NosL from Campylobacterota is a copper chaperone of a family that helps supply copper to nitrous oxide reductase. The site examined here was a largely helical patch with a few intervening loop residues, and the binder was a 123-residue nanobody.

Target sequence: MKSFNLLLILAISFFTACNSTQHSGAKEPQSDSRVCPKCHMELDKSNAHSASIVKNNSLYYFDDIGCLILWSHENKLDAKSAKVFTKDSARYIDATKAHYKIGEKTPMSYGFVAFENSIEETIDFDEVRIKMLRGEHMANPKIRKQILGY

Starting nanobody sequence: EVQLVESGGGLVQPGGSLRLSCAASGFTFSDDAMGWFRQAPGQEREFVALIMGNSDFSDYSDSARGRFTISRDNAKNTVYLQMNSLKPEDTGVYFCAAAEYGSGTNPDEYDYWGQGTQVTVSS

Here is the predicted structure of the unmutated complex.
Amino acid sequence: MKSFNLLLILAISFFTACNSTQHSGAKEPQSDSRVCPKCHMELDKSNAHSASIVKNNSLYYFDDIGCLILWSHENKLDAKSAKVFTKDSARYIDATKAHYKIGEKTPMSYGFVAFENSIEETIDFDEVRIKMLRGEHMANPKIRKQILGY
Amino acid sequence: EVQLVESGGGLVQPGGSLRLSCAASGFTFSDDAMGWFRQAPGQEREFVALIMGNSDFSDYSDSARGRFTISRDNAKNTVYLQMNSLKPEDTGVYFCAAAEYGSGTNPDEYDYWGQGTQVTVSS
């Protein structure tokens, strides 16, 4: 005796409410990339002139200290938490502990260089940040001429 | 041709307020810096405030910080200086200036200048 039980399956179609798609822009770049998120250039293998910062638990690298400052400002991030690669000790240190000069050729021509040891005529990170944001850097032709003398 | 036209100067009592305007034409307020400078009789022009075209960055002289506010309206191509808590030492001619590239506090770095507007703070 074969009894077929026809169970009427009521398909309850749940229309999910419109998923609010964030239209506020693309995801931030992956943190471990050696491509600067500001200028889109890859870091030199020596790490010369570079900087790094953590944002939202992701580490970002910059091929020029100036790129770090501009990108941090655009992203409303406090650049004081950054690290900078030093010319004299060839390592990353806290940006606020470094000493800076302007005048070297850097990948984006901003011209700031970090030193771990204090040397004559250096400025601190807060002054570098203000100068970058004012346009007082070597990518400005008037400033470059003043610094280089030509 | 680039033109900068200041307005809003006048006579005000100490502690009073003025709002200066600088209407710009002949350039796009994008990559340029704009600033306010002032000159008392017999003195050199001194920096008051600047604002960068492509960022929200602004900066002030020590004497202006906390009392003056620079702002911009890109739709009107106009820069403003709100001056509060005015003092007699603020008296002078106020000039609007613009630079094609970002500039610091040195007037020699600015390419274009307005005619100036007189501000007099006197009781």
């Amino acid at each position: 005796m074969k009894s077929f039980n026809l169970l009427l399956i009521l398909a309850i179609s749940f229309f999910t409410a419109c998923n609010s798609t964030q239209h506020s822009g693309a995801k931030e770049p992956q943190s471990d990339s050696r491509v600067c998120p500001k200028c889109h250039m890859e870091l030199d293998k020596s790490n010369a002139h570079s900087a790094s910062i953590v944002k939202n638990n992701s580490l970002y690298y910059f091929d020029d200290i100036g790129c770090l400052i501009l990108w941090s400002h655009e992203n409303k991030l406090d650049a004081k938490s950054a690290k900078v690669f030093t010319k004299d000790s060839a390592r990353y240190i806290d940006a606020t502990k470094a000493h800076y000069k302007i005048g070297e050729k850097t990948p984006m021509s901003y011209g700031f260089v970090a030193f771990e040891n204090s040397i004559e005529e250096t400025i601190d990170f807060d002054e570098v940040r203000i100068k970058m944001l004012r346009g007082e850097h070597m990518a400005n032709p008037k400033i470059r001429k003043q610094i280089l003398g030509y | 041709e680039v033109q900068l036209v200041e307005s809003g100067g006048g006579l005000v009592q100490p502690g009073g307020s003025l709002r200066l305007s600088c209407a710009a034409s002949g350039f796009t307020f994008s990559d340029d810096a704009m600033g306010w400078f002032r000159q008392a009789p017999g003195q050199e022009r001194e920096f008051v405030a600047l604002i960068m075209g492509n960022s929200d960055f602004s900066d002030y002289s020590d004497s202006a910080r906390g009392r003056f506010t620079i702002s911009r309206d890109n739709a009107k191509n106009t820069v403003y200086l709100q001056m509060n808590s005015l003092k007699p030492e603020d008296t002078g001619v106020y000039f609007c200036a613009a630079a094609e590239y970002g500039s610091g506090t040195n007037p020699d770095e600015y390419d274009y200048w307005g005619q100036g507007t007189q501000v007099t703070v006197s009781s």

Residues are numbered sequentially along each chain, not by an antibody scheme. All structures and outcomes were computed, and none was measured in the laboratory.

In the starting model, L50, M52, F57 and D59 of the nanobody's CDR2 gathered around target R134, which also formed a backbone-to-backbone hydrogen bond with S103 of CDR3. Other CDR3 residues reached target N140, P141, K142 and Q146. Each trial made one edit to the baseline, the best nanobody up to that point.

## Trial 1: F57V

F57 in CDR2 rested against target H73, I130, L133 and R134. Replacing it with valine was computed to be strongly unfavorable. The variant could not be placed reliably on the target, but valine was probably too short to span the surface covered by the ring.

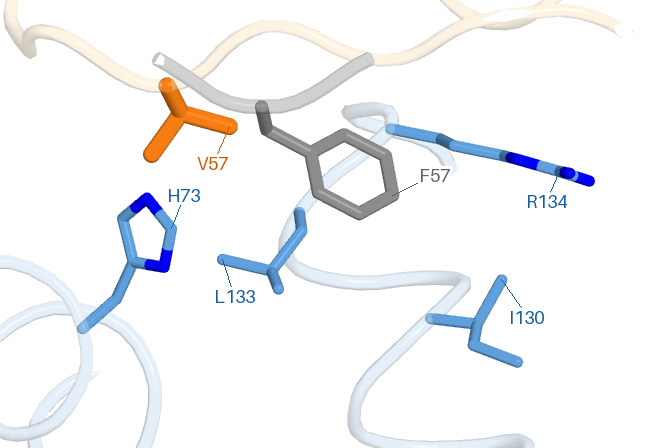
F57V beside target H73, I130, L133 and R134, with the old side chain in gray, the new one in orange and target residues in blue. In every panel, a dashed line is a polar contact in that particular model; the text goes by what most predictions agree on, which may be fewer bonds.

## Trial 2: F57I

The same phenylalanine, with the same contacts, became isoleucine. Predicted binding was again greatly reduced, and no dependable pose emerged. Hydrophobic character alone did not appear to substitute for a broad, flat ring.

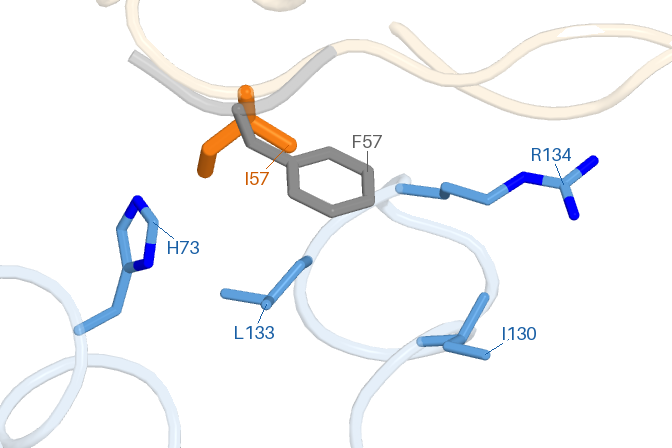
F57I with target H73, I130, L133 and R134.

## Trial 3: Y101W

Y101 in CDR3, which lay against target N140 and P141, was enlarged to tryptophan. Predicted binding was essentially unchanged, and tyrosine was retained. Tryptophan touched the same residues, suggesting that its larger ring found little more to cover.

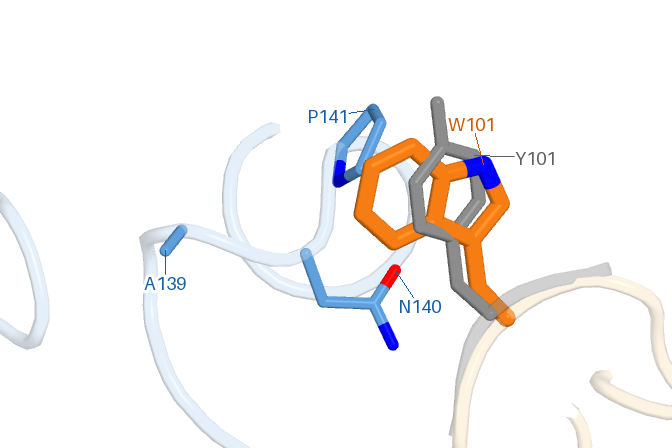
Y101W with target A139, N140 and P141.

## Trial 4: G102H

Histidine replaced G102, a CDR3 residue that made a backbone hydrogen bond with target N140. The variant was expected to be a weaker binder. Its placement was uncertain, although a side chain may have been hard to accommodate where the loop ran so close to the target.

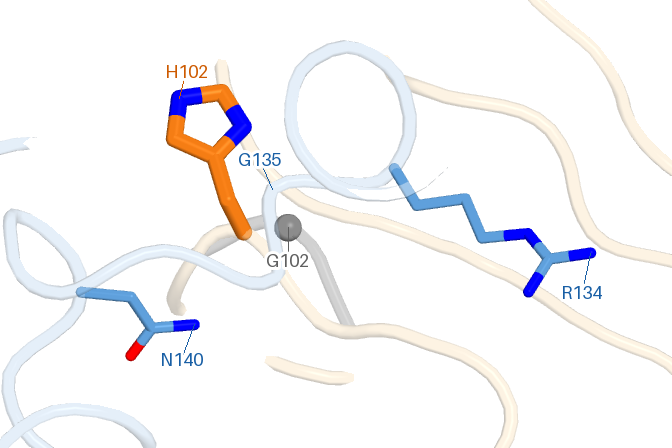
G102H with target R134, G135 and N140.

## Trial 5: F57L

Leucine took the place of the F57 ring that met target H73, I130, L133 and R134. This variant was predicted to bind worse, though the loss was smaller than with valine or isoleucine. No reliable pose was obtained. Leucine, branching farther from the backbone, may have imitated phenylalanine somewhat more closely.

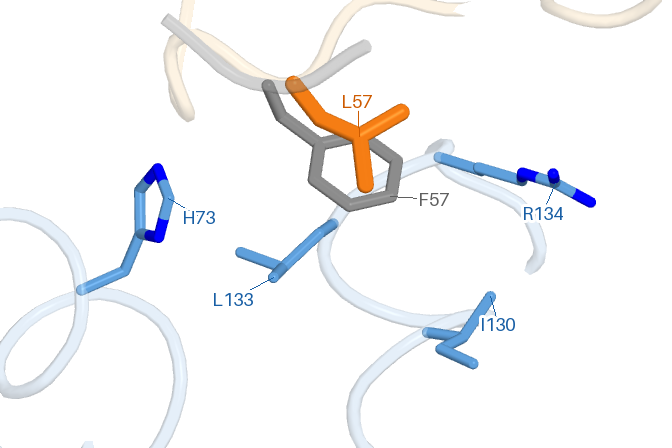
F57L with target H73, I130, L133 and R134.

## Trial 6: D56Q

D56 in CDR2, which only grazed target H73, was changed to glutamine. The edit was predicted to destabilize the complex severely, and the variant had no trustworthy pose. So slight a contact did not explain the loss; aspartate's charge or short side chain may have supported the loop's shape.

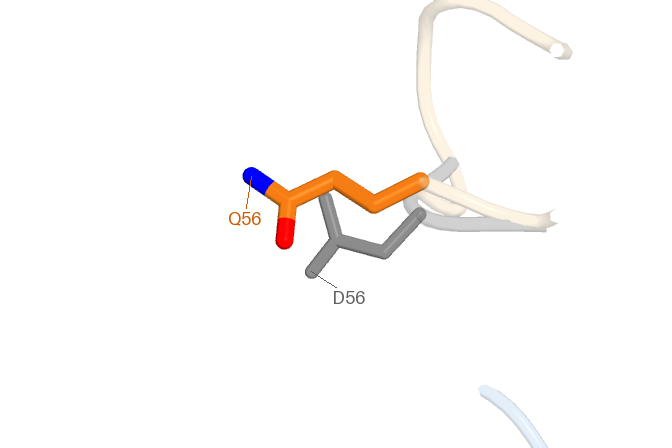
D56Q laid onto the earlier design's pose, with no target residue close enough to be drawn.

## Trial 7: E109L

E109 in CDR3 made a backbone hydrogen bond with target K142 and a hydrogen bond with Q146. With leucine in its place, predicted binding was improved, and the variant became the baseline. L109 packed against target I143, while binder T105 gained a backbone hydrogen bond with target E136. A nonpolar contact was perhaps worth more here than polar bonds that had to compete with water.

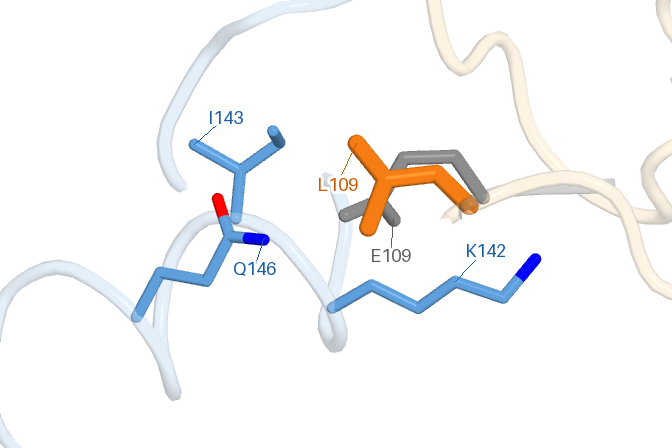
E109L with target K142, I143 and Q146.

## Trial 8: F57P

In the new baseline, F57 contacted target H73, L133 and R134. Proline at this position was computed to be highly unfavorable. The model gave no credible placement, but proline probably sacrificed the aromatic packing and may also have distorted the backbone.

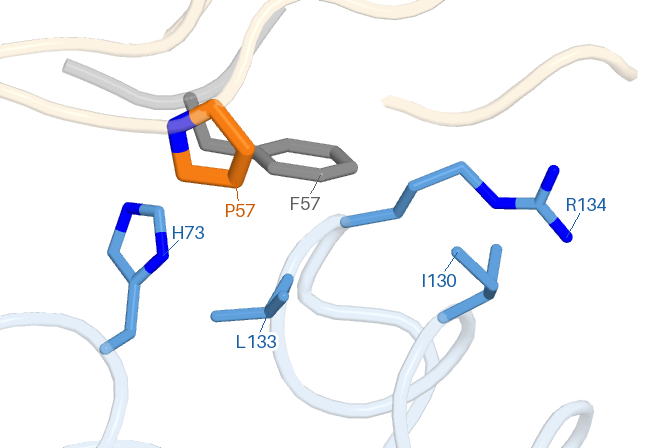
F57P laid onto the earlier design's pose, with target H73, I130, L133 and R134.

## Trial 9: Y101W with L109 present

Y101, now packing only against target P141, was again replaced by tryptophan. Predicted binding stayed about level, and the edit was not carried forward. W101 touched target N140 and P141 and formed a backbone hydrogen bond with N140, while binder D59 gained packing against target R134. These added contacts apparently offered no net advantage.

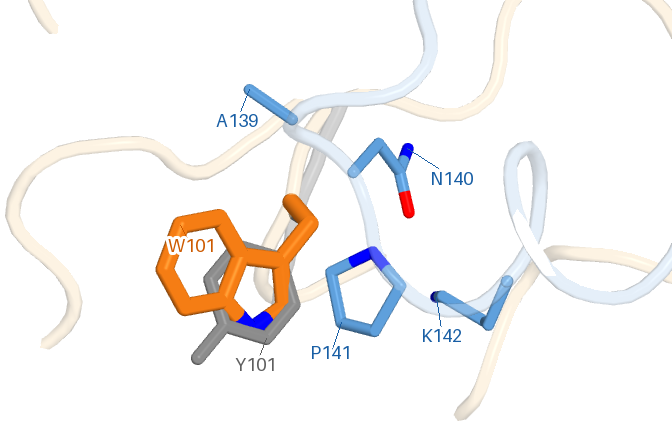
Y101W with target A139, N140, P141 and K142.

## Trial 10: D32Y

D32 in CDR1, which had no persistent contact with the target, became tyrosine. The variant was expected to be a much stronger binder and was adopted as the baseline. Y32 likewise made no lasting contact, but binder E100 gained a backbone hydrogen bond with target K142. The effect was therefore probably indirect: adding the ring or removing the charge may have helped position CDR3.

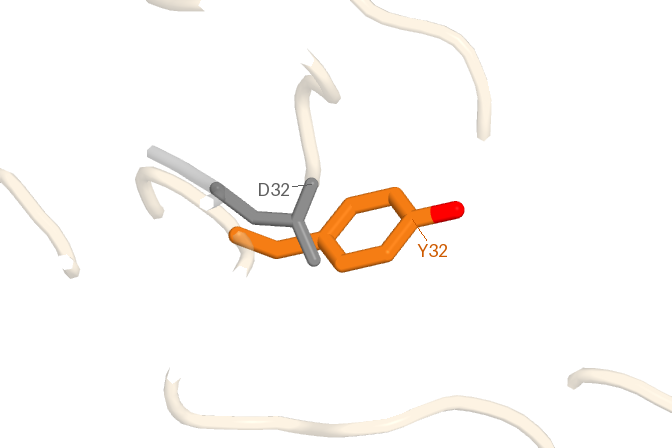
D32Y, with no target residue near enough to be drawn.

## Trial 11: G102V

Valine replaced G102, which now lightly brushed target R134, G135 and N140. Predicted binding was sharply reduced. V102 packed against target G135, E136, N140 and I143, but binder F57 lost its packing with R134, Y101 its packing with N140, and E100 its backbone hydrogen bond with K142. As may have happened with histidine, the side chain seemed to take up room at the expense of the surrounding interface.

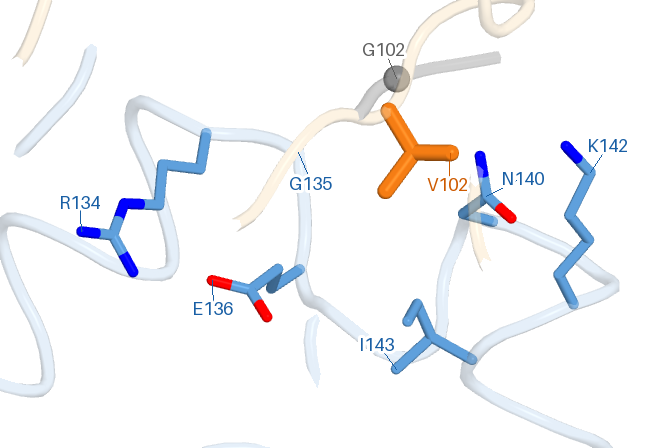
G102V with target R134, G135, E136, N140, K142 and I143.

## Trial 12: M52T

M52 in CDR2, which lay against target R134, was shortened to threonine. The resulting nanobody was predicted to bind worse. T52 made only a glancing contact with target L133, and the hydrogen bond between binder D56 and target H73 gave way to one involving the backbone. Threonine probably lacked the reach to pack along the arginine.

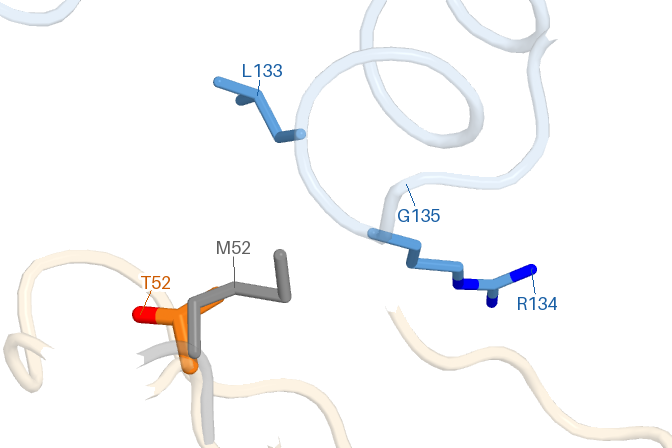
M52T with target L133, R134 and G135.

## Trial 13: F57L with Y32 and L109 present

Leucine was tried again in place of F57, which touched target H73, L133 and R134. It was predicted to destabilize the complex greatly. L57 still met L133 and R134 but no longer packed against H73, and binder D56 lost its hydrogen bond to that histidine. This suggested that the ring bridged from H73 to L133, consistent with the losses for every other replacement at this position.

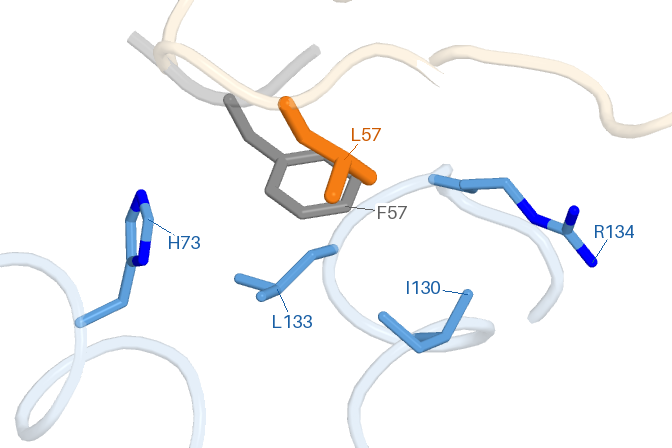
F57L with target H73, I130, L133 and R134.

## Trial 14: S55I

S55 in CDR2 had no consistent contact with the target. Its replacement by isoleucine was computed to be favorable, and the edit joined the baseline. I55 packed against target L133, probably extending the hydrophobic contact beside binder F57. The bond between binder D56 and target H73 also switched to a backbone hydrogen bond, but the same switch had accompanied M52T and was unlikely to explain the gain alone.

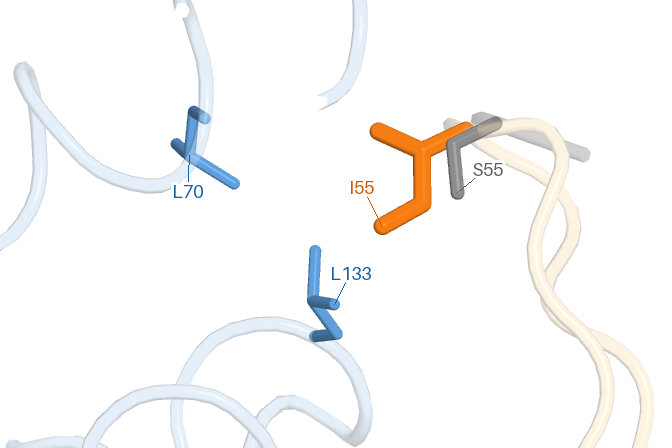
S55I with target L70 and L133.

## Trial 15: D59I

D59 in CDR2, which formed a salt bridge with target R134, was changed to isoleucine. The variant was expected to be a far weaker binder. I59 scarcely reached the arginine, so the charge pairing was apparently lost with almost no packing in return.

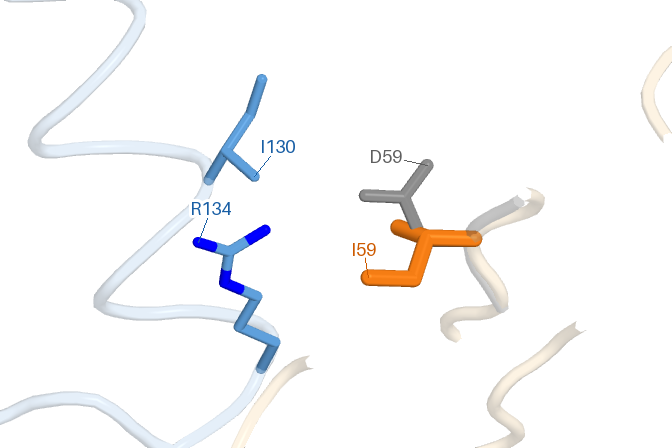
D59I with target I130 and R134.

## Trial 16: G104R

Arginine replaced G104 in CDR3, whose backbone was hydrogen bonded to that of target R134. Predicted binding was heavily reduced, and the variant could not be positioned with confidence. A bulky positive side chain may have disturbed this close backbone approach or been repelled by the target arginine.

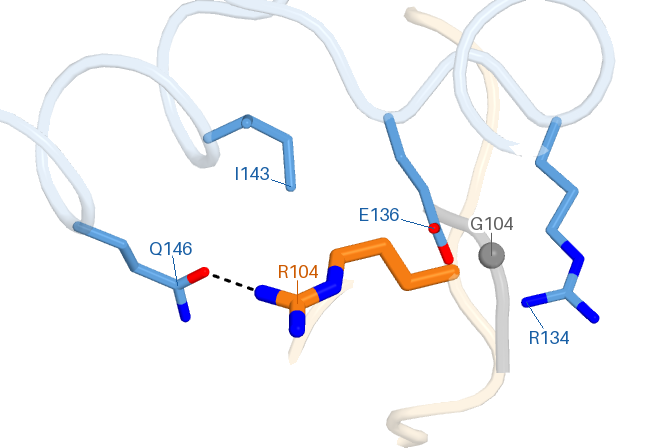
G104R with target R134, E136, I143 and Q146.

## The resulting design

The best design carried D32Y/S55I/E109L. It was predicted to bind far better than the starting nanobody, and its interface was modelled with confidence.

Final nanobody sequence: EVQLVESGGGLVQPGGSLRLSCAASGFTFSDYAMGWFRQAPGQEREFVALIMGNIDFSDYSDSARGRFTISRDNAKNTVYLQMNSLKPEDTGVYFCAAAEYGSGTNPDLYDYWGQGTQVTVSS

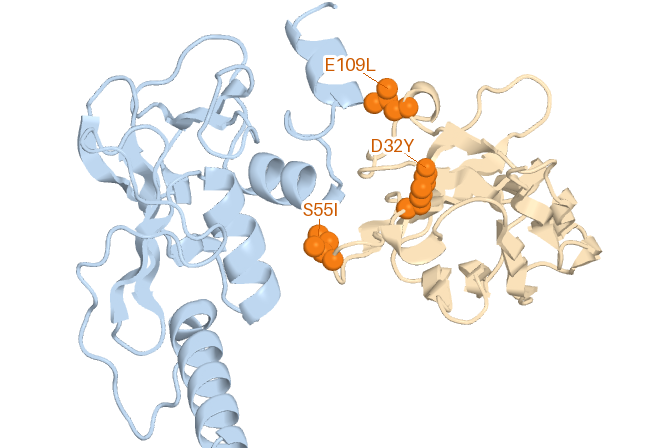
The whole final complex, with the target in pale blue, the binder in pale orange and the side chains that differ from the start as orange spheres.

The predictions favored a binder that enclosed target R134 with CDR2, using L50 and the long M52 for packing and the acidic D59 for a salt bridge. Beside these, they favored an aromatic F57 spanning target H73 and L133, a hydrophobic I55 against L133, and aspartate over glutamine at position 56.

In CDR3, tyrosine and tryptophan served about equally at position 101 against target N140 and P141, glycine was preferred at 102 and 104, and leucine was preferred to glutamate at 109. In the final model, L109 packed against target Q146, while target K142 made hydrogen bonds with binder E100, S103 and L109 and a salt bridge with D111. The roles of binder L50, E100, S103 and D111 rested on modelled contacts alone, since none was edited. Tyrosine at position 32 was strongly favored despite lacking a steady target contact.

By these predictions, the changes to avoid were aliphatic replacements for F57, a shorter side chain at 52, removal of the aspartate at 56 or 59, and added bulk at glycines 102 and 104, even where that bulk created contacts of its own.